The target is a glutaredoxin domain-containing protein from unclassified Gammaproteobacteria, possibly a single domain of it: MSLKRKLKRVKKVTKKQNSSLIYTVYSKKNCSFCDRAITLLEDLNHQVIVKKIDEDIAHFTEMREKAPAMRTMPVIFENNDLIGGYSDLINSLEHE

The starting binder is a nanobody of 118 residues: QVQLVESGGGLVQAGGSLRLSCAASRSISGASLIGWYRQAPGKQRELVADIKSSGSTAYADSVKGRFTIARDNAKNTAYLQMNSLKPEDTAVYYCNAIYLKRRRYSLWGQGTQVTVSS

Structure prediction before any mutation:
Amino acid sequence: MSLKRKLKRVKKVTKKQNSSLIYTVYSKKNCSFCDRAITLLEDLNHQVIVKKIDEDIAHFTEMREKAPAMRTMPVIFENNDLIGGYSDLINSLEHE
Amino acid sequence: QVQLVESGGGLVQAGGSLRLSCAASRSISGASLIGWYRQAPGKQRELVADIKSSGSTAYADSVKGRFTIARDNAKNTAYLQMNSLKPEDTAVYYCNAIYLKRRRYSLWGQGTQVTVSS
């Protein structure tokens, strides 16, 4: 509920500096929204760790253990908290 | 304050084309992302395509190669060219603009219906 935001006229919402946040993006080749998630986070000066599940089985196993309900790519964490996919990332960033 | 207005929807036969427009009342050059979403009856809203302020585009697998997103900052308008339309593309299409720099917020249009008949 706290992440939901109703459409309305919005004055200014000043967010705290977020340079301490670390994002982990589980990615694979031929994944447009994987690539978009990474570049969007980099544009916002976040630290991004990219784990390619199609290049390292350990990353795939880790992703499946940490996010067993996810069925789409990318799979994105903020620090140790599951954000979800790309659309969930957009919603999270909007509300910071 | 700022509104987005979608246009260009309608009824079209399978295999046809439509061009959706999303016009803003002010500059969209500050938007980090402009996107097109769609929602079919009984389904959740899904992201179809987005475009960064840099011009970089991304597409859902279901529309890749058939749909093209563009933004024209001078006209404060974004477009979704939809080619080779299929009945499963039938949905209400919404544009949005997402601002992530100084102030973080999004704007949504009210939607435009696209109906693809077989």

The site is mostly helical. It takes in the target's Ser32, Phe33, Arg36, Thr39, Leu40, Asp43 and Leu44 along one stretch and Tyr86, Ser87, Ile90, Leu93 and Glu94 along another, with Asn30 and Glu96 in loops. Numbering runs sequentially along each chain, without an antibody numbering scheme. Every structure and outcome here is computed, and none comes from a binding measurement. Each round makes substitutions in the running best binder and is judged against it.

What does Ile51Val + Tyr59Ala, both in CDR2, do to the starting design? Predicted affinity is higher, and the variant becomes the running best. Position 51 only grazes the target's Arg36 with either side chain. Tyr59 brushes the target's Ser32 and Phe33, whereas Ala59 makes a backbone hydrogen bond to Ser32, and the binder's Lys64 loses its own bond to that serine. The smaller residues may let this segment settle better, but neither can be credited alone.

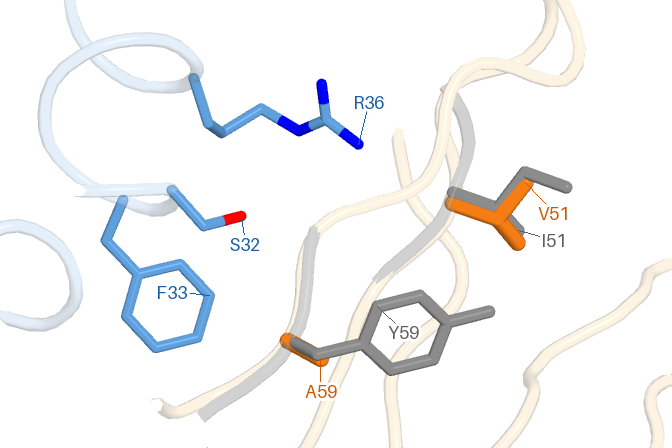
Ile51Val + Tyr59Ala near the target's Ser32, Phe33 and Arg36, with old side chains gray, new ones orange and target residues blue. Throughout, dashed lines are the polar contacts of just the one model drawn; the discussion ignores those that don't recur across predictions.

How does Lys101Gly in CDR3 fare? It is predicted to boost binding and is carried forward. Neither residue has a steady contact with the target, so contacts do not explain the gain. Glycine may ease a turn in the loop, or shedding a positive charge may help.

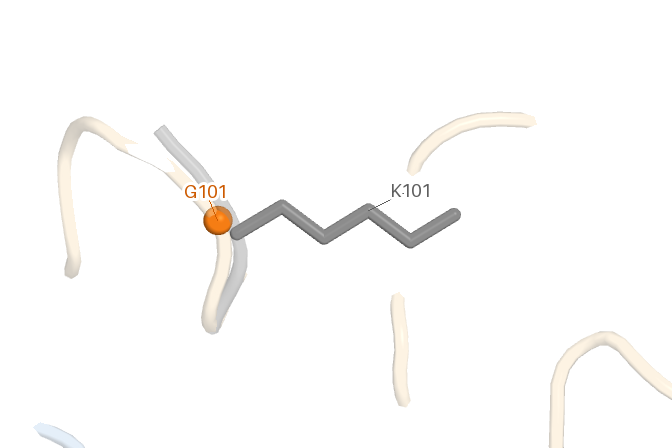
Lys101Gly, with no target residue close enough to be drawn.

What follows from Asp50Tyr + Ser56Glu + Tyr105Asp? Predicted affinity is far lower, and the variant has no reliable placement on the target. In CDR2, Asp50 normally forms a salt bridge with the target's Arg36 and both hydrogen-bonds to and rests against its Tyr86, while Ser56 also hydrogen-bonds to Arg36. Larger side chains plausibly disrupt this arrangement. In CDR3, Tyr105 only skims the target's Glu94, which an aspartate might repel.

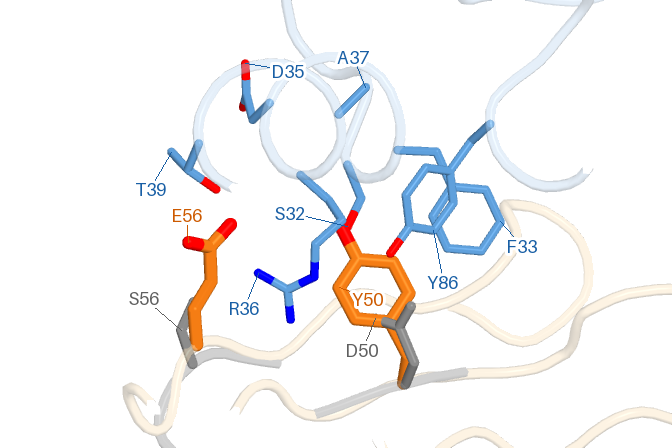
Asp50Tyr and Ser56Glu laid onto the earlier pose, near the target's Arg36, Thr39 and Tyr86.

And Thr57Asp + Leu100Glu + Ser106Tyr? The predicted effect is strongly negative, with no dependable binding arrangement. Thr57 in CDR2 has little contact to lose, but Leu100 in CDR3 lies against the target's Leu44, Leu93 and Glu94, a poor setting for a negative charge. Ser106, also in CDR3, hydrogen-bonds to Glu94, and tyrosine may be too bulky to take its place.

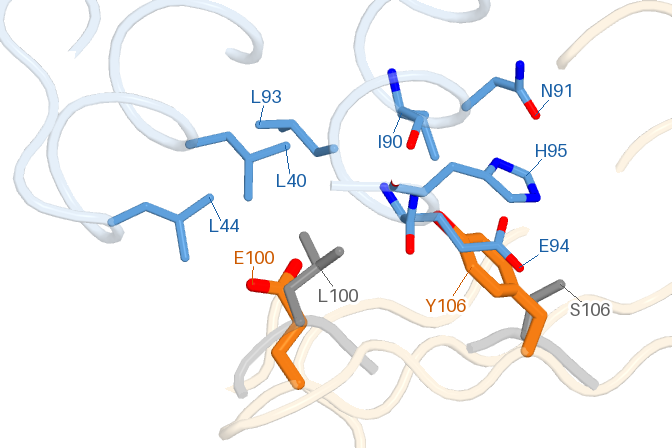
Leu100Glu and Ser106Tyr laid onto the earlier pose, near the target's Leu44, Leu93 and Glu94.

What happens with Ser106Pro alone? By the model, the variant is far less likely to bind, and its position on the target is uncertain. Ser106 holds the target's Glu94 through both backbone and side chain. Proline has neither a backbone NH nor a hydroxyl, and it constrains the chain, any of which could account for the loss.

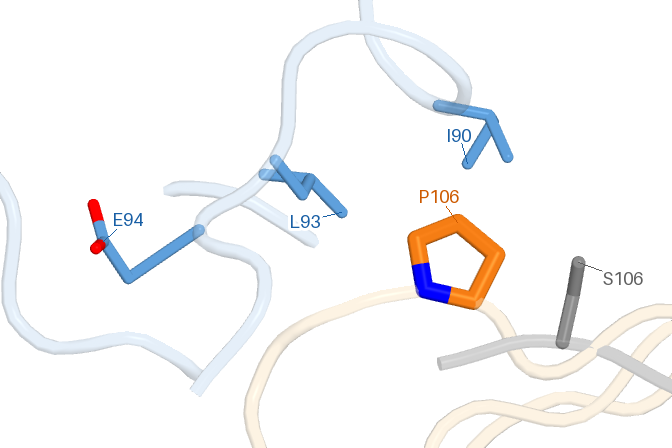
Ser106Pro beside the target's Ile90, Leu93 and Glu94.

Where does Leu100Thr + Tyr105Glu + Ser106Val, all in CDR3, leave the design? It is inferior by the score, and the binder shifts. Thr100 meets the target's Asp43 and Leu44, giving up Leu93 and Glu94. Val106 leans on the target's Leu93 in place of the serine's bonds to Glu94, and Glu105 finds no steady partner.

In the framework, Tyr37 gains contact with the target's Ser87 and Ile90, and Arg45 a backbone hydrogen bond with its Asn91. Meanwhile, the binder's Leu33 leaves the target's Ile90, and Lys52 loses its bond to the target's Thr39, though it also escapes the like charge of Arg36. The gains apparently fail to cover the losses.

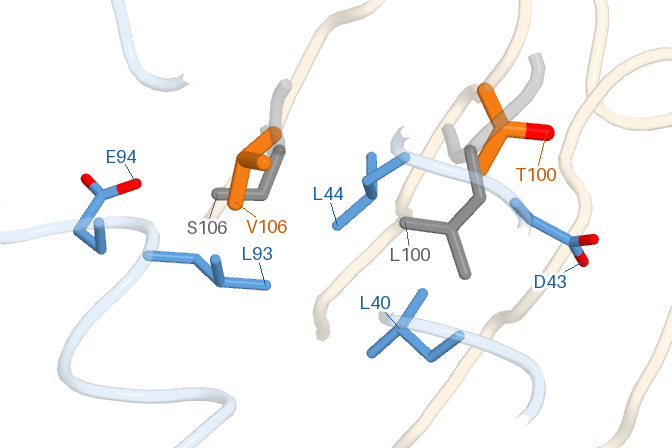
Leu100Thr and Ser106Val near the target's Asp43, Leu44, Leu93 and Glu94, with the old binder laid onto the new pose.

What is the effect of Ile98Val in CDR3? Predicted affinity is essentially unchanged, and the running best keeps Ile98. Both side chains sit against the target's Ile90, suggesting that this hydrophobic contact can spare a methyl group.

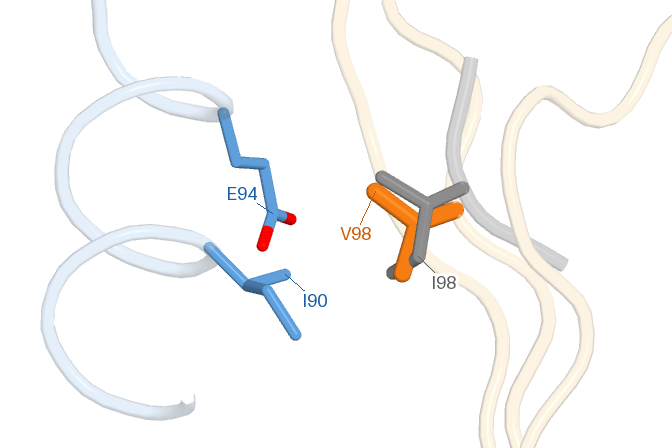
Ile98Val beside the target's Ile90 and Glu94.

How does Lys52Leu + Ala58Ser + Leu100Met compare? It is predicted to diminish binding sharply, and no trustworthy complex emerges. Lys52 in CDR2 lies along the target's Arg36 despite their like charges, hydrogen-bonds to its Thr39 and forms a salt bridge with its Asp43. Leucine can make neither polar link. Serine adds a hydroxyl where Ala58, also in CDR2, nestles against the target's Ser32, Phe33 and Arg36, and methionine reshapes the hydrophobic contact at 100. The blame cannot be divided.

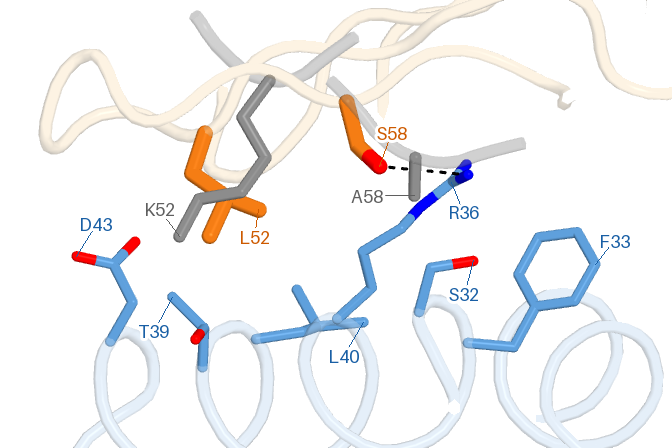
Lys52Leu and Ala58Ser near the target's Ser32, Phe33, Arg36, Thr39 and Asp43.

What comes of Val51Pro + Ala58Ser + Ser106Lys? The variant is far inferior by the score and lacks a convincing fit. Val51 hardly reaches the target's Arg36, but proline could distort the strand next to Asp50. Ala58Ser again alters a close contact. Lys106 might seem a natural partner for the target's Glu94, yet any attraction fails to rescue this combination.

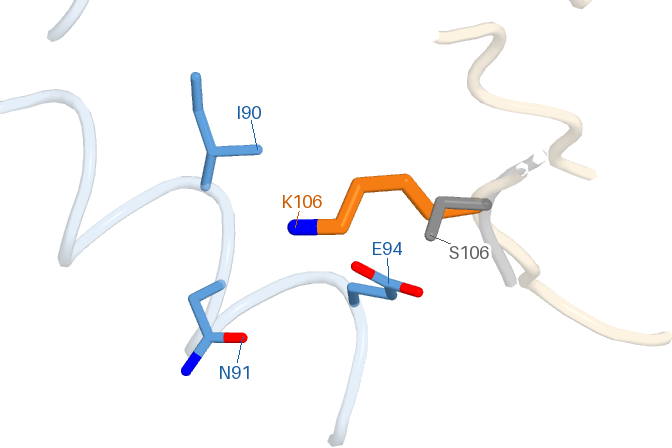
Ser106Lys laid onto the earlier pose, near the target's Ile90, Asn91 and Glu94.

What about Leu33Lys + Thr57Ile? Predicted affinity is much lower, with no clear docking position. The binder's Leu33, in CDR1, rests on the target's Ile90, while Thr57 is only at the fringe of the target's Arg36. A charge forced onto a hydrophobic surface is the likelier cause, though it is not tested alone.

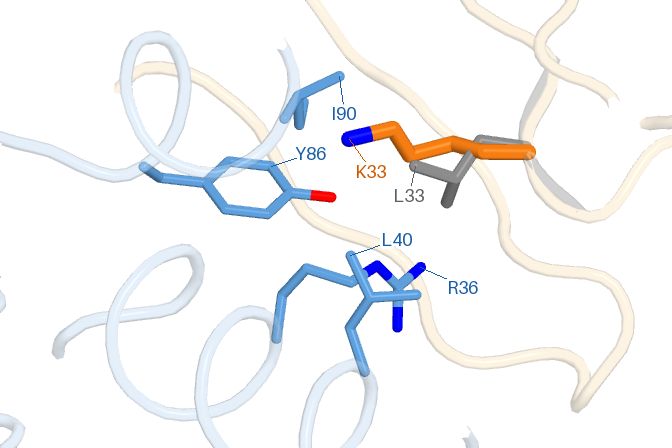
Leu33Lys laid onto the earlier pose, near the target's Arg36, Leu40, Tyr86 and Ile90.

How does the binder respond to Ala58Glu + Ala59Tyr? The predicted effect is heavily negative, and the complex cannot be modelled with confidence. Glutamate could in principle pair with the target's Arg36, but it may not fit where Ala58 meets that residue, Ser32 and Phe33. Position 59, whose backbone bonds to the target's Ser32, merely regains the tyrosine of the starting design, so suspicion falls mainly on Glu58.

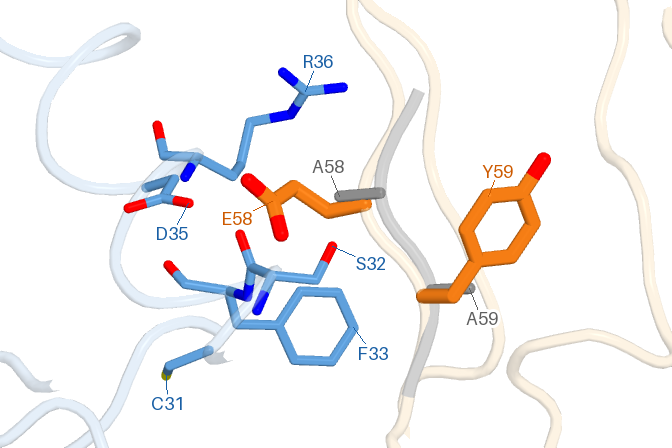
Ala58Glu + Ala59Tyr laid onto the earlier pose, near the target's Ser32, Phe33 and Arg36.

What does Leu33His + Asp50Pro + Leu100Val bring? The model makes this variant much less likely to bind and finds no firm placement. Histidine puts a polar ring where leucine meets the target's Ile90. Proline cannot supply Asp50's links to the target's Arg36 and Tyr86, and valine shortens the side chain that reaches its Leu44 and Leu93. Each could contribute.

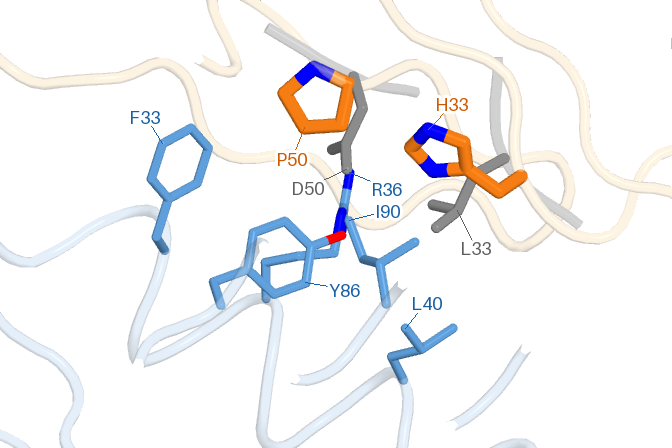
Leu33His and Asp50Pro laid onto the earlier pose, near the target's Arg36, Tyr86 and Ile90.

How does Leu33Ile do by itself? Predicted affinity is far lower. Isoleucine keeps the contact with the target's Ile90 and adds its Leu40, while framework Ala60 loses touch with the target's Phe33. These changes hardly explain so large a drop. Branching closer to the backbone may suit the position poorly, and hydrophobicity alone seems insufficient.

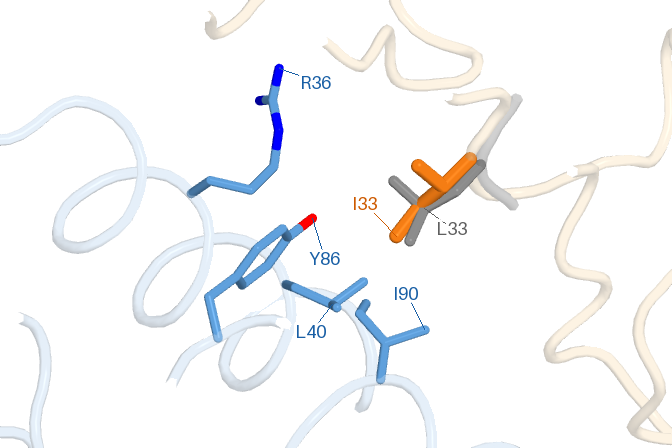
Leu33Ile among the target's Arg36, Leu40, Tyr86 and Ile90.

What results from Lys52Gly + Ala59Tyr? The pair is predicted to diminish binding. Gly52 gives up the lysine's links to the target's Thr39 and Asp43 and scarcely reaches Arg36. Tyr59 loses the backbone bond to the target's Ser32, only brushing it and Phe33. The binder's Leu33 picks up the target's Arg36, but Ala60 comes away from Phe33. Relieving the like-charge pairing at 52 may count for little if it leaves a gap.

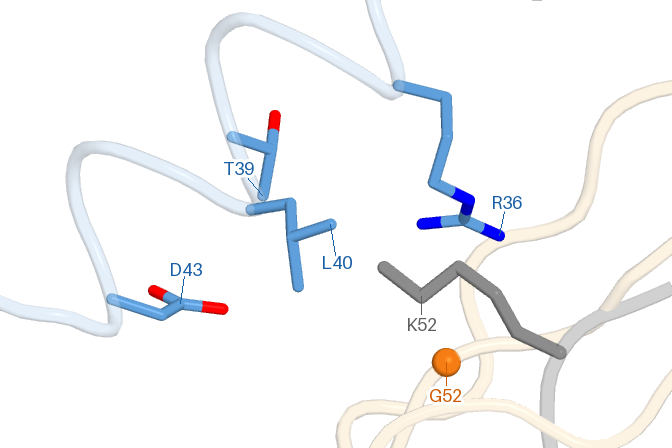
Lys52Gly beside the target's Arg36, Thr39, Leu40 and Asp43.

And Thr57Ser + Leu100Phe + Ser106Thr? The predicted effect is negative. Ser57 stays at the edge of the target's Arg36. Phe100 keeps the leucine's partners and adds the target's Leu40, while Thr106 touches and hydrogen-bonds to the target's Glu94 but loses the backbone bond. The binder's Arg104 gains packing against the target's Glu96, yet Ile98 leaves its Ile90 and Ala58 leaves its Ser32. The added bulk may displace useful neighbors.

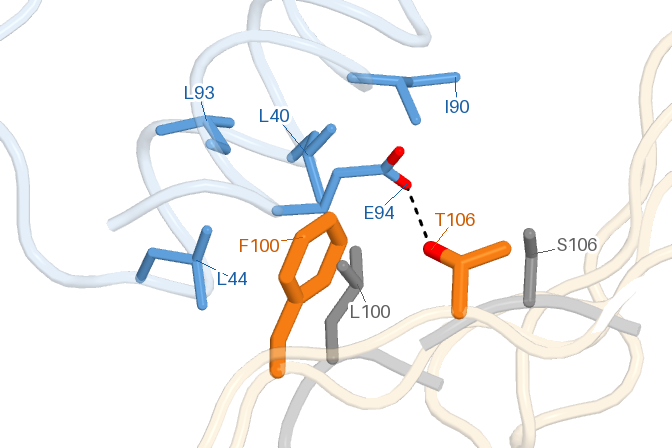
Leu100Phe and Ser106Thr near the target's Leu40, Leu44, Ile90, Leu93 and Glu94.

How does Val51Ala + Lys52Met + Leu107Ser turn out? It is superior by the score and becomes the running best. Met52 lies across the target's Arg36, Thr39, Leu40 and Asp43, trading the lysine's polar links for broader packing without a like charge beside Arg36. Ala51 loses its faint contact with that arginine, and position 107 in CDR3 has no steady partner before or after. Ala58 and Ala59 both lose their contacts with the target's Ser32. Methionine is the most plausible source of the gain, but no variant isolates it.

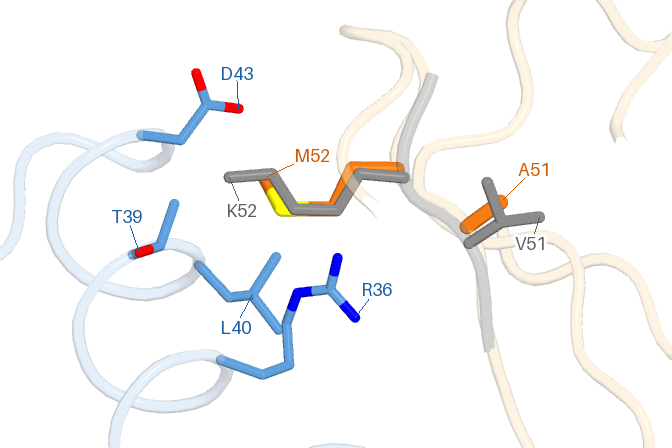
Lys52Met and Val51Ala near the target's Arg36, Thr39, Leu40 and Asp43.

What does Ala59Tyr + Ile98Val do in this background? Predicted affinity stays about level, and the running best is retained. Val98 still meets the target's Ile90. Tyr59 now makes the backbone bond to the target's Ser32, where Ala59 only grazes Ser32 and Phe33. That bond therefore does not require alanine, and regaining it brings no evident benefit here.

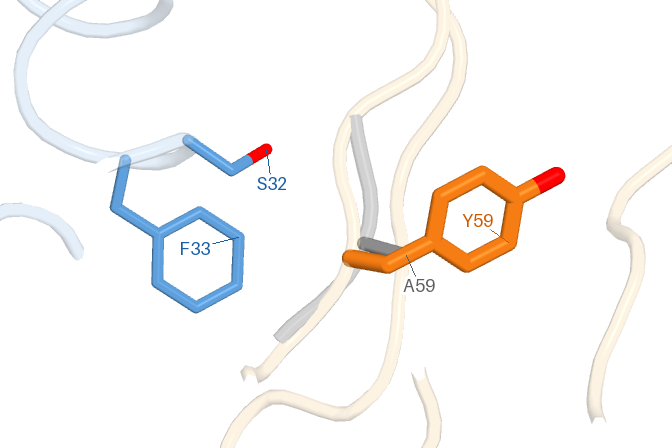
Ala59Tyr beside the target's Ser32 and Phe33.

The overall best design comes from round 16. It carries Ile51Ala + Lys52Met + Tyr59Ala + Lys101Gly + Leu107Ser relative to the start, with a confidently modelled interface and far higher predicted affinity. Its sequence is: QVQLVESGGGLVQAGGSLRLSCAASRSISGASLIGWYRQAPGKQRELVADAMSSGSTAAADSVKGRFTIARDNAKNTAYLQMNSLKPEDTAVYYCNAIYLGRRRYSSWGQGTQVTVSS

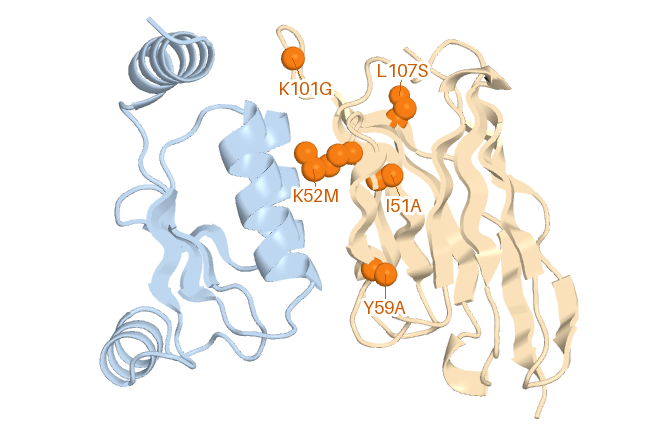
The whole final complex, with the target pale blue, the binder pale orange and side chains that differ from the start as orange spheres.

For this target, the predictions favor short polar residues around its Arg36: Asp50, which also engages its Tyr86, and Ser56. At binder position 52 they favor a long, flexible side chain, with uncharged methionine in the best design. Small Ala58 and Ala60, along with framework Leu47, cover the target's Phe33, and Lys64 bonds to its Ser32.

Along the other stretch, they favor leucine specifically at binder position 33 and either isoleucine or valine at 98, both against the target's Ile90, with Leu100 against its Leu44 and Leu93. Ser106 bonds to the target's Glu94, and Arg104 bonds to the backbone of its Leu93 and pairs with its Glu96. Positions 51, 59, 101 and 107 accept small residues. The clearest substitutions to avoid are isoleucine at 33 and proline at 106. On evidence from combined substitutions only, the predictions also disfavor charge at 33 or 100, anything larger than alanine at 58, glycine at 52, and replacing Asp50.